Fitting a nanobody to PTS cellobiose transporter subunit IIB

A site that mixes hydrophobic side chains with exposed backbone poses a chemical problem: a binder has to cover the greasy parts without burying polar groups that have no hydrogen-bond partner. The site on subunit IIB of the PTS cellobiose transporter from Aerococcus is of this kind, with prolines, valines and leucines set among serines, glutamines and lysines across loops and helices. The structures and binding effects described here are all model predictions, not experimental results.

Target sequence: MKKVLIVCAGGMSSSLVAKKATALFQTAGKAIEVNATSVYAGQKAIEDDQFDLYLVSPQTRMFFDQLAKFANRMHKPIAKIPPQAYVPLPRQTQMLADLIEVHLENR

Starting nanobody sequence: EVQLVESGGGLVQPGGSLRLSCAASGFTFSDNDGIGWVRRAPGKGEELVAYLVLEGSITWYADSVKGRFTISADISKNTAYLQMNSLRVEDTAVYYCARFDFAGGDIDEGFYWGQGTLVTVSS

At the start, the nanobody's CDR2 loop lies against the target around Pro58 to Met62 and Pro83 to Val87. CDR3 reaches from the target's Gly10 and Leu16 across to Tyr86 and Pro88, and the framework touches Val87, Leu89 and Gln92. Every substitution is in the nanobody, and each mutant is compared with the parent, meaning the best design so far.

The first mutant, F102T/D106Y, has weaker predicted binding. The parent's Phe102, in CDR3, rests against the target's Gln59 and Tyr86 and makes a backbone hydrogen bond with Gly10, while its Asp106 has no lasting contact. The mutant cannot be placed reliably. Losing the large hydrophobic ring is a plausible cause, though the two substitutions cannot be separated.

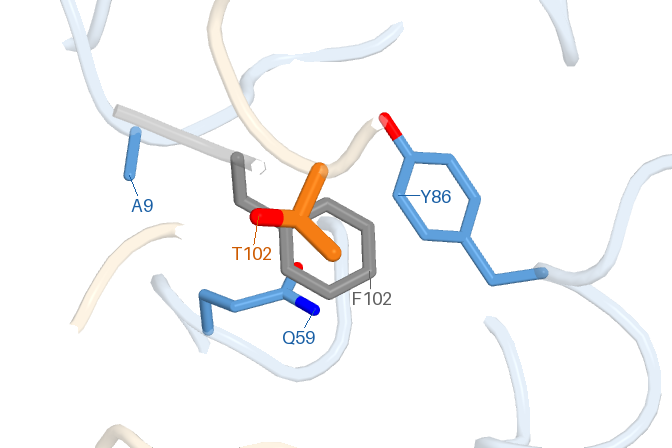
F102T near target Ala9, Gln59 and Tyr86, with the old side chain in gray, the new one in orange and target residues in blue. Only one of the repeated predictions is pictured each time, with dashes for its possible hydrogen bonds; some don't hold up in repeat predictions, and the text doesn't count them.

With F102I/D106R, predicted affinity decreases. Isoleucine keeps position 102 hydrophobic, but it branches close to the backbone and may fit poorly beside the target's Tyr86. The substitution at 106 also reverses a charge. No dependable pose emerges to show which matters.

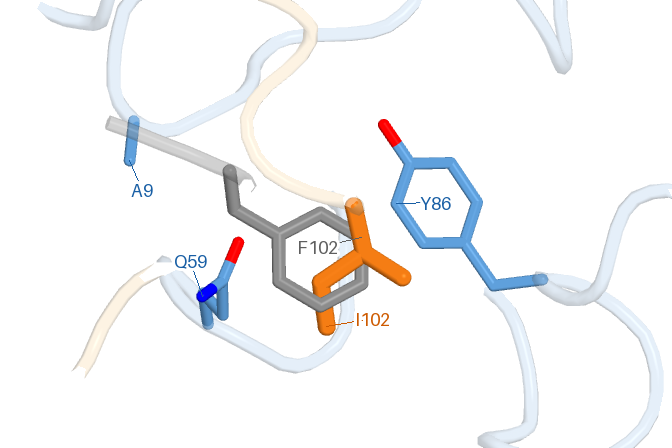
F102I beside target Ala9, Gln59 and Tyr86.

G104Q leaves predicted binding about the same. This CDR3 glycine only brushes the target's Gly10 and Gly11, so there is little contact to lose. The mutant's placement is uncertain, giving no evidence that glutamine finds a partner, and the parent is kept.

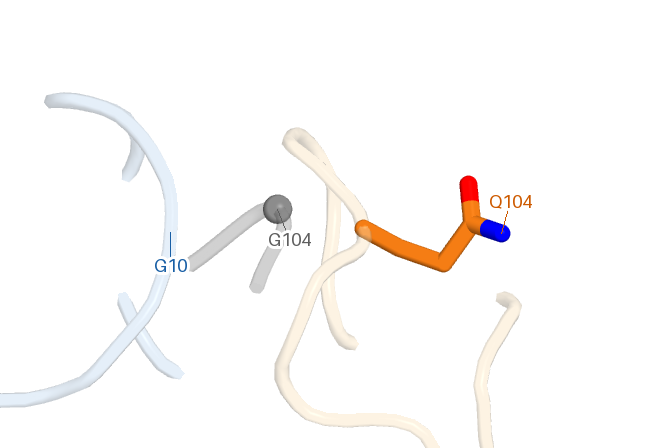
G104Q next to target Gly10.

V53H/F102I comes out behind in the prediction. Val53 in CDR2 sits against the target's Pro58 and Gln59, so both replaced side chains help cover Gln59 in the parent. A larger, more polar histidine and the loss of the phenyl ring could each disturb that patch, but the mutant has no reliable pose to inspect.

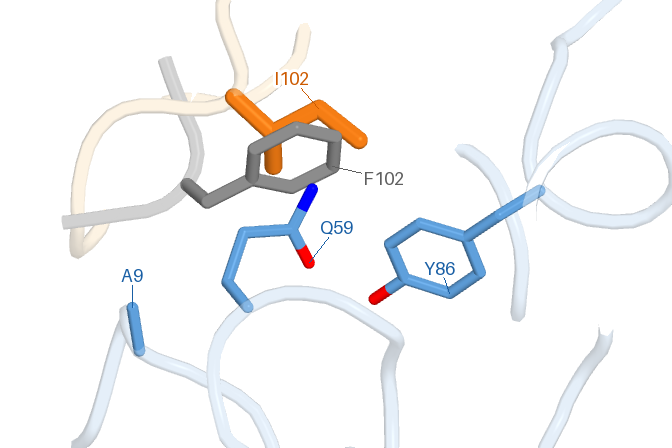
The F102I substitution of V53H/F102I, with target Ala9, Gln59 and Tyr86.

For V53T/D108E, predicted binding is essentially unchanged. Threonine is shaped like valine but carries a hydroxyl, and it gives up the target's Pro58 and Gln59 for a glancing touch on Pro83. In CDR3, Glu108 loses the faint contact that aspartate has with target Leu16. The valine's packing seems dispensable here, but neither substitution is kept.

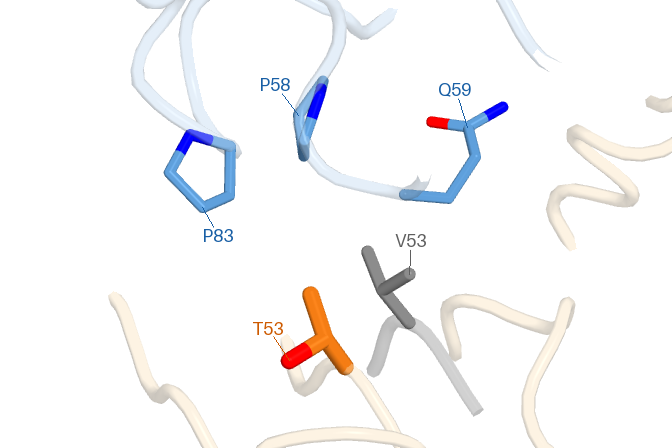
V53T with target Pro58, Gln59 and Pro83.

Y51R reduces predicted binding. Tyr51 in CDR2 lies against the target's Pro83 and Val87, nonpolar surfaces that suit an aromatic ring. Arginine brings a flexible, charged side chain to that spot, which is probably a poor match, although its actual placement is unresolved.

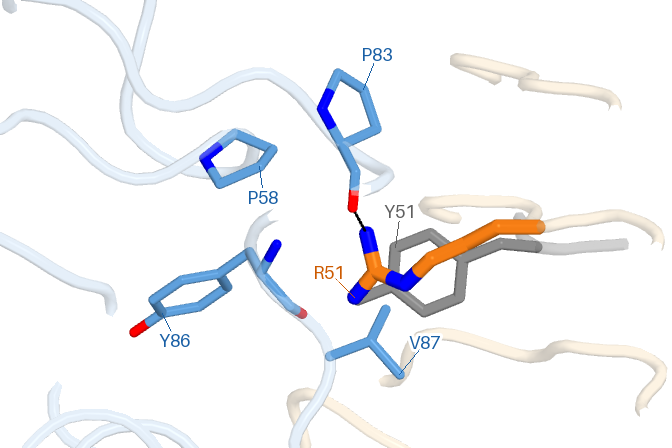
Y51R among target Pro58, Pro83, Tyr86 and Val87.

A103F comes out about level in the prediction. The CDR3 alanine grazes the target's Ala9, Gly10 and Gly11, and phenylalanine merely grazes Met12 instead. A big hydrophobic group generally pays off when it is buried, and this one appears to find no pocket. Alanine stays.

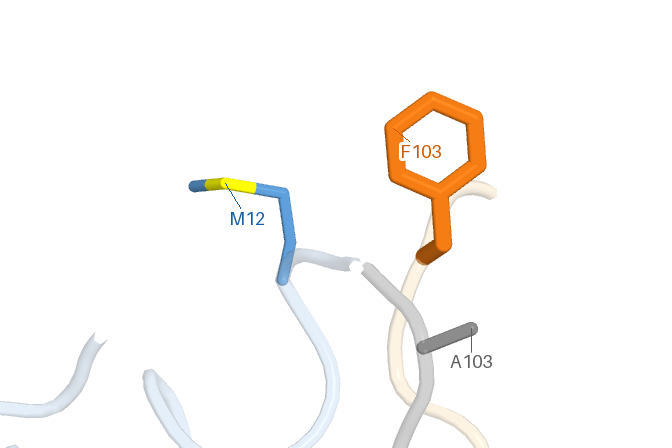
A103F near target Met12, with the old binder laid onto the new pose.

With I107G, predicted affinity holds roughly steady. Ile107 in CDR3 leans on the target's Ser15 and Leu16, whereas glycine keeps no consistent contact. The contacts do not explain why removing that packing costs so little. The parent is retained.

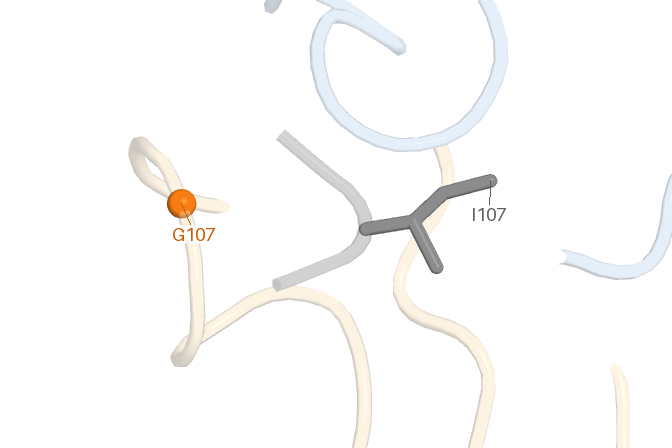
I107G with the old binder laid onto the new pose and no target residue close enough to draw.

V53P/E55H gives weaker predicted binding. In the parent, these CDR2 residues cover the target's Pro58, Gln59 and Met62. Proline restricts the backbone and removes an amide hydrogen, while histidine replaces a negative charge with a ring. Either could unsettle the loop, and the mutant's binding geometry remains uncertain.

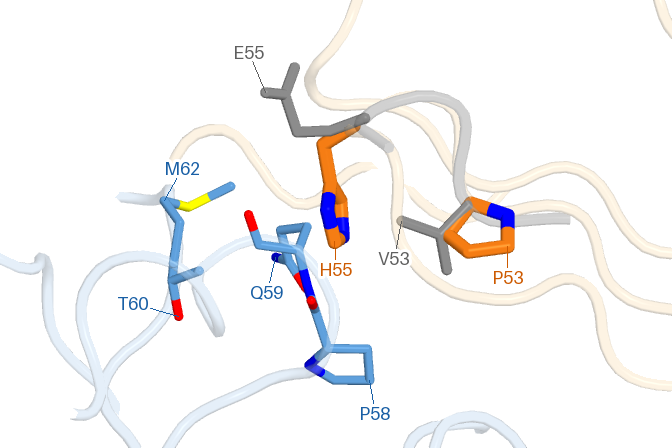
V53P/E55H laid onto the earlier design's pose, with target Pro58, Gln59, Thr60 and Met62.

For F102N/A103S, predicted affinity decreases. Both CDR3 side chains become polar, removing the ring that meets the target's Gln59 and Tyr86, and no trustworthy pose results. This fits a need for nonpolar packing at 102, though the serine may share responsibility.

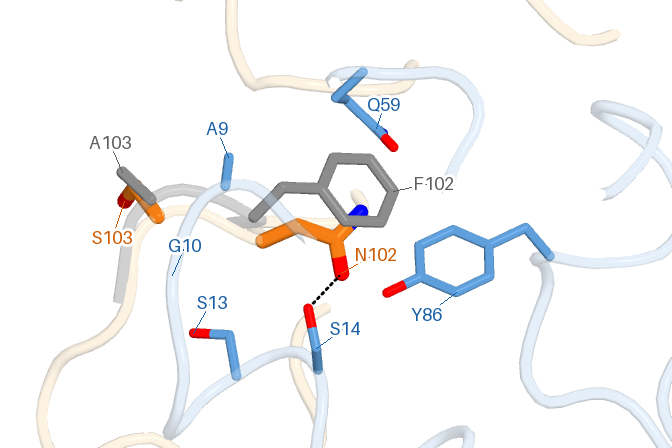
F102N/A103S with target Ala9, Gly10, Ser13, Ser14, Gln59 and Tyr86.

E55L/F111I makes predicted binding far stronger and becomes the parent. Position 55 moves from the target's Met62 to Gln59, and Ile111 in CDR3 keeps the contact with Pro88 using a smaller side chain. The whole nanobody shifts: its Tyr51 now lies against target Tyr86 and hydrogen-bonds to that residue's backbone, while its Phe100 reaches target Leu89. The gain may come from this reseating, which cannot be assigned to either substitution alone. In the new arrangement, the binder's Phe102 touches Met12, Val17 and Tyr86, and its Glu109 forms a salt bridge with Lys20.

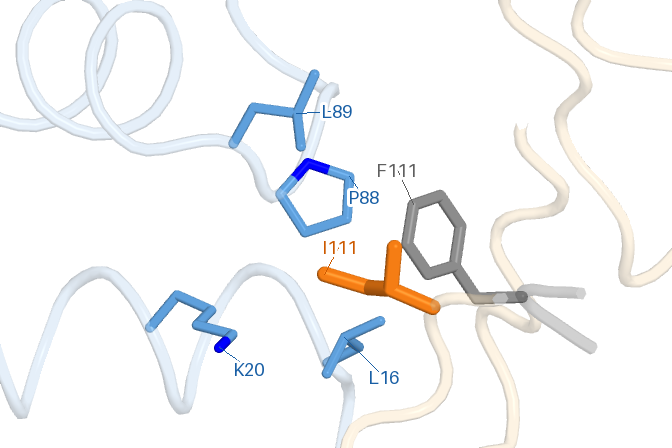
F111I with target Leu16, Lys20, Pro88 and Leu89.

L55Q/D101S comes out behind this new parent in the prediction. Locally little changes, as Gln55 still meets the target's Gln59 and Ser101 in CDR3 skims Leu16 just as aspartate does. Elsewhere, the binder's Tyr51 loses its packing against Tyr86, its Phe102 leaves Met12, and the salt bridge to Lys20 breaks. These indirect losses may account for the decline.

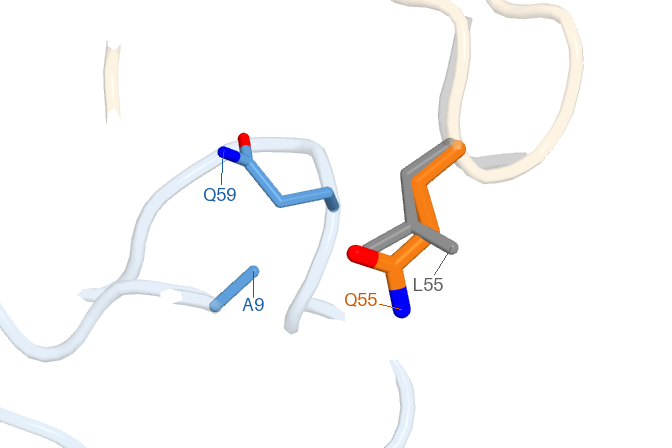
L55Q beside target Ala9 and Gln59.

With L55G/I107P, predicted binding is reduced. Gly55 retains only a trace of leucine's contact with the target's Gln59. Ile107 has no stable contact in this parent, while proline meets target Lys19 and Lys20 and hydrogen-bonds to Lys20 through its backbone. The binder's Phe102 trades Met12 for Ser13 and Pro88, its Ala103 takes up Met12, and its Glu109 loses the salt bridge. Poorer cover of Gln59 or a looser CDR2 may outweigh the new contacts.

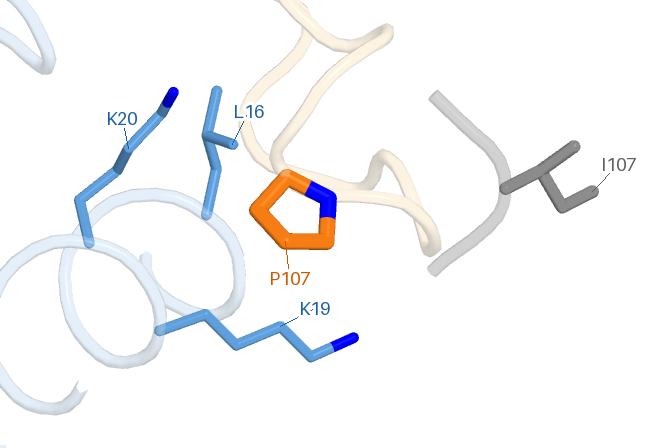
I107P with target Leu16, Lys19 and Lys20, the old binder laid onto the new pose.

G110V lowers predicted affinity. The CDR3 glycine lightly touches the target's Leu16, while valine finds no regular partner and the pose moves. The binder's Phe102 gains Pro88 and its Ile111 gains Leu16, but its Tyr51, Ile58 and Phe102 lose their packing against Tyr86, Pro58 and Met12, respectively. Glycine may allow a loop shape that branched valine resists.

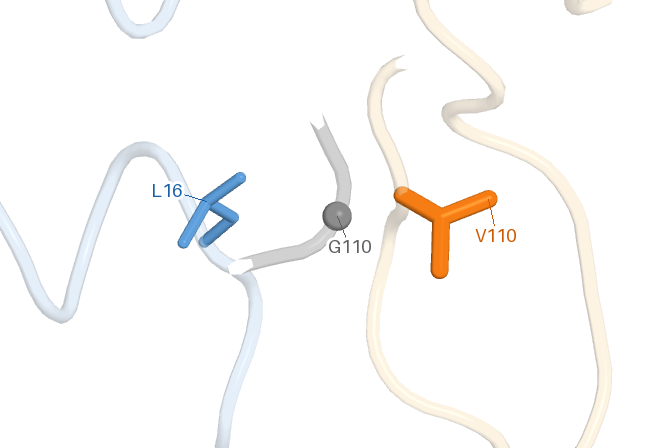
G110V near target Leu16.

F102Y weakens predicted binding. With an added hydroxyl, the ring keeps the target's Val17 and Tyr86, exchanges Met12 for Ser13 and Pro88, and hydrogen-bonds to the backbone of Tyr86. Meanwhile the binder's Tyr51 loses both its hydrogen bond and its packing with that same residue. The two binder tyrosines appear to compete, so the new bond comes at the price of an existing one.

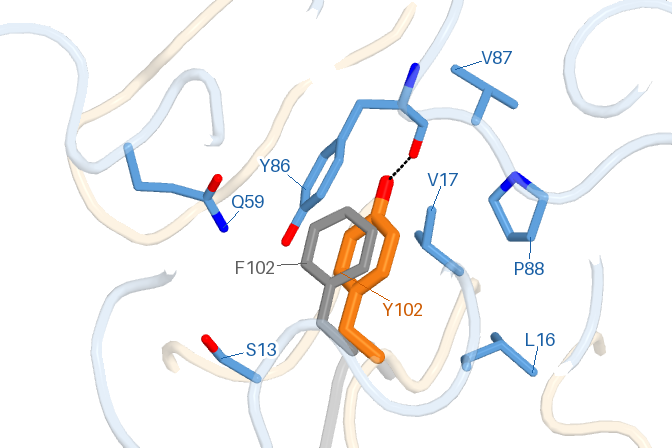
F102Y among target Ser13, Leu16, Val17, Gln59, Tyr86, Val87 and Pro88.

With L55E/G104S, predicted affinity increases, and both substitutions are carried forward. Position 55 returns to glutamate and still rests on the target's Gln59, so that contact does not require leucine. Ser104 settles against target Leu16, which glycine only brushes. The binder's Phe102 gains packing with Ser13 and a backbone hydrogen bond with Ser15, handing Met12 over to the neighboring Ala103. A closer fit of CDR3 along this stretch may explain the gain, which comes despite the loss of the salt bridge to Lys20, but neither substitution is tested alone.

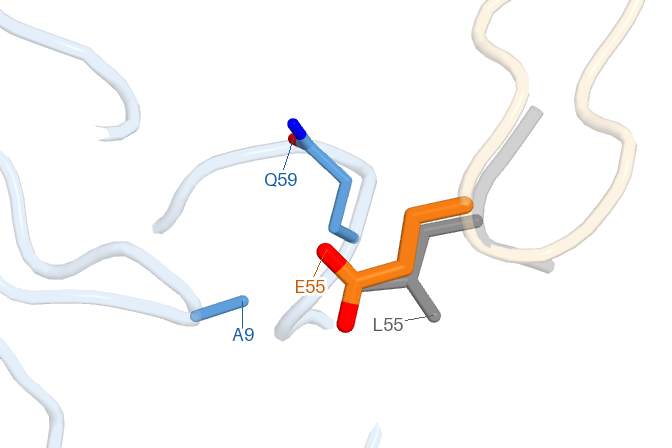
L55E beside target Ala9 and Gln59.

F102L improves predicted binding, and this mutant becomes the parent. Leucine keeps the packing against the target's Tyr86 and the backbone hydrogen bond with Leu16, and adds Pro88. It gives up Ser13, Val17 and the bond with Ser15, and the binder's Ile111 leaves Leu89, so the contacts alone do not explain the gain. Leucine may simply fit the space better, being nonpolar, smaller than phenylalanine and branched farther from the backbone than isoleucine. That comparison is tentative, since isoleucine appears only in double mutants of an earlier parent.

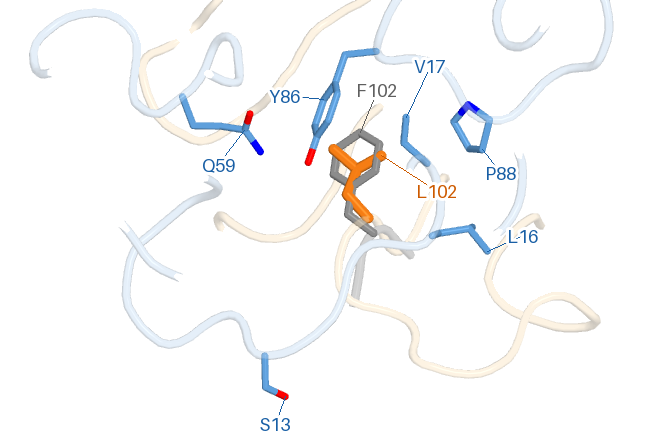
F102L among target Ser13, Leu16, Val17, Gln59, Tyr86 and Pro88.

D33I/A103G comes out far behind in the prediction. Position 33 in CDR1 makes no persistent target contact as either residue. Ala103 presses against the target's Met12 and hydrogen-bonds through its backbone to Ser14, whereas glycine only skims Met12, Ser13 and Ser15. Removing the methyl group probably costs packing and loosens the loop, though Ile33 could also do harm indirectly.

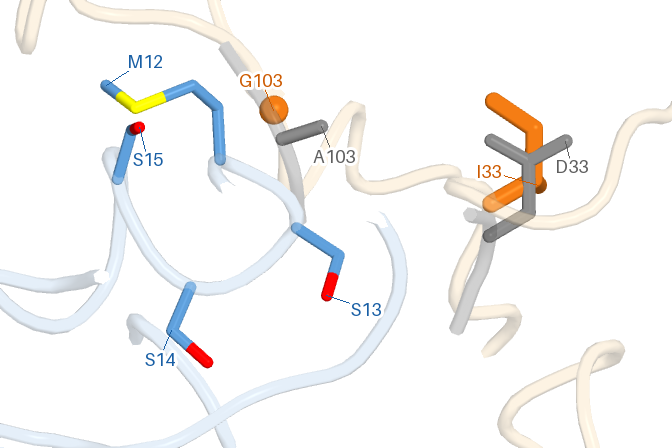
D33I/A103G with target Met12, Ser13, Ser14 and Ser15.

The best design overall carries F102L/G104S/F111I relative to the start, with position 55 back at glutamate. Its predicted binding is far stronger than that of the starting nanobody, and its interface is modelled with confidence.

Final sequence: EVQLVESGGGLVQPGGSLRLSCAASGFTFSDNDGIGWVRRAPGKGEELVAYLVLEGSITWYADSVKGRFTISADISKNTAYLQMNSLRVEDTAVYYCARFDLASGDIDEGIYWGQGTLVTVSS

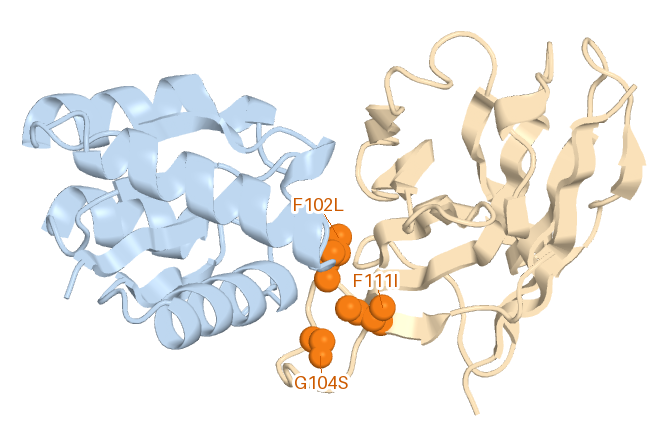
The whole final complex, with the target in pale blue, the binder in pale orange and side chains that differ from the start as orange spheres.

The predictions favor a binder that covers the target from Pro83 to Leu89 with aromatic and aliphatic side chains. The nanobody's Tyr51 supplies both a ring and a hydrogen bond to the backbone of target Tyr86, supported by its Leu48, Trp60, Phe100, Ile111 and Trp113. Its Val53, Glu55 and Ile58 cover the neighboring patch around target Gln59, where polar side chains can be accommodated.

In CDR3, the predictions favor leucine at 102, followed by small residues, alanine at 103 and serine at 104, that let the backbone hydrogen-bond to the target's Ser14 and Leu16. They disfavor arginine at 51, tyrosine at 102 and valine at 110, and, on the evidence of double mutants, small polar residues at 102 and glycine at 55 or 103. Added bulk or an extra hydrogen bond is a poor trade in these models when it pulls the binder's Tyr51 away from the target's Tyr86.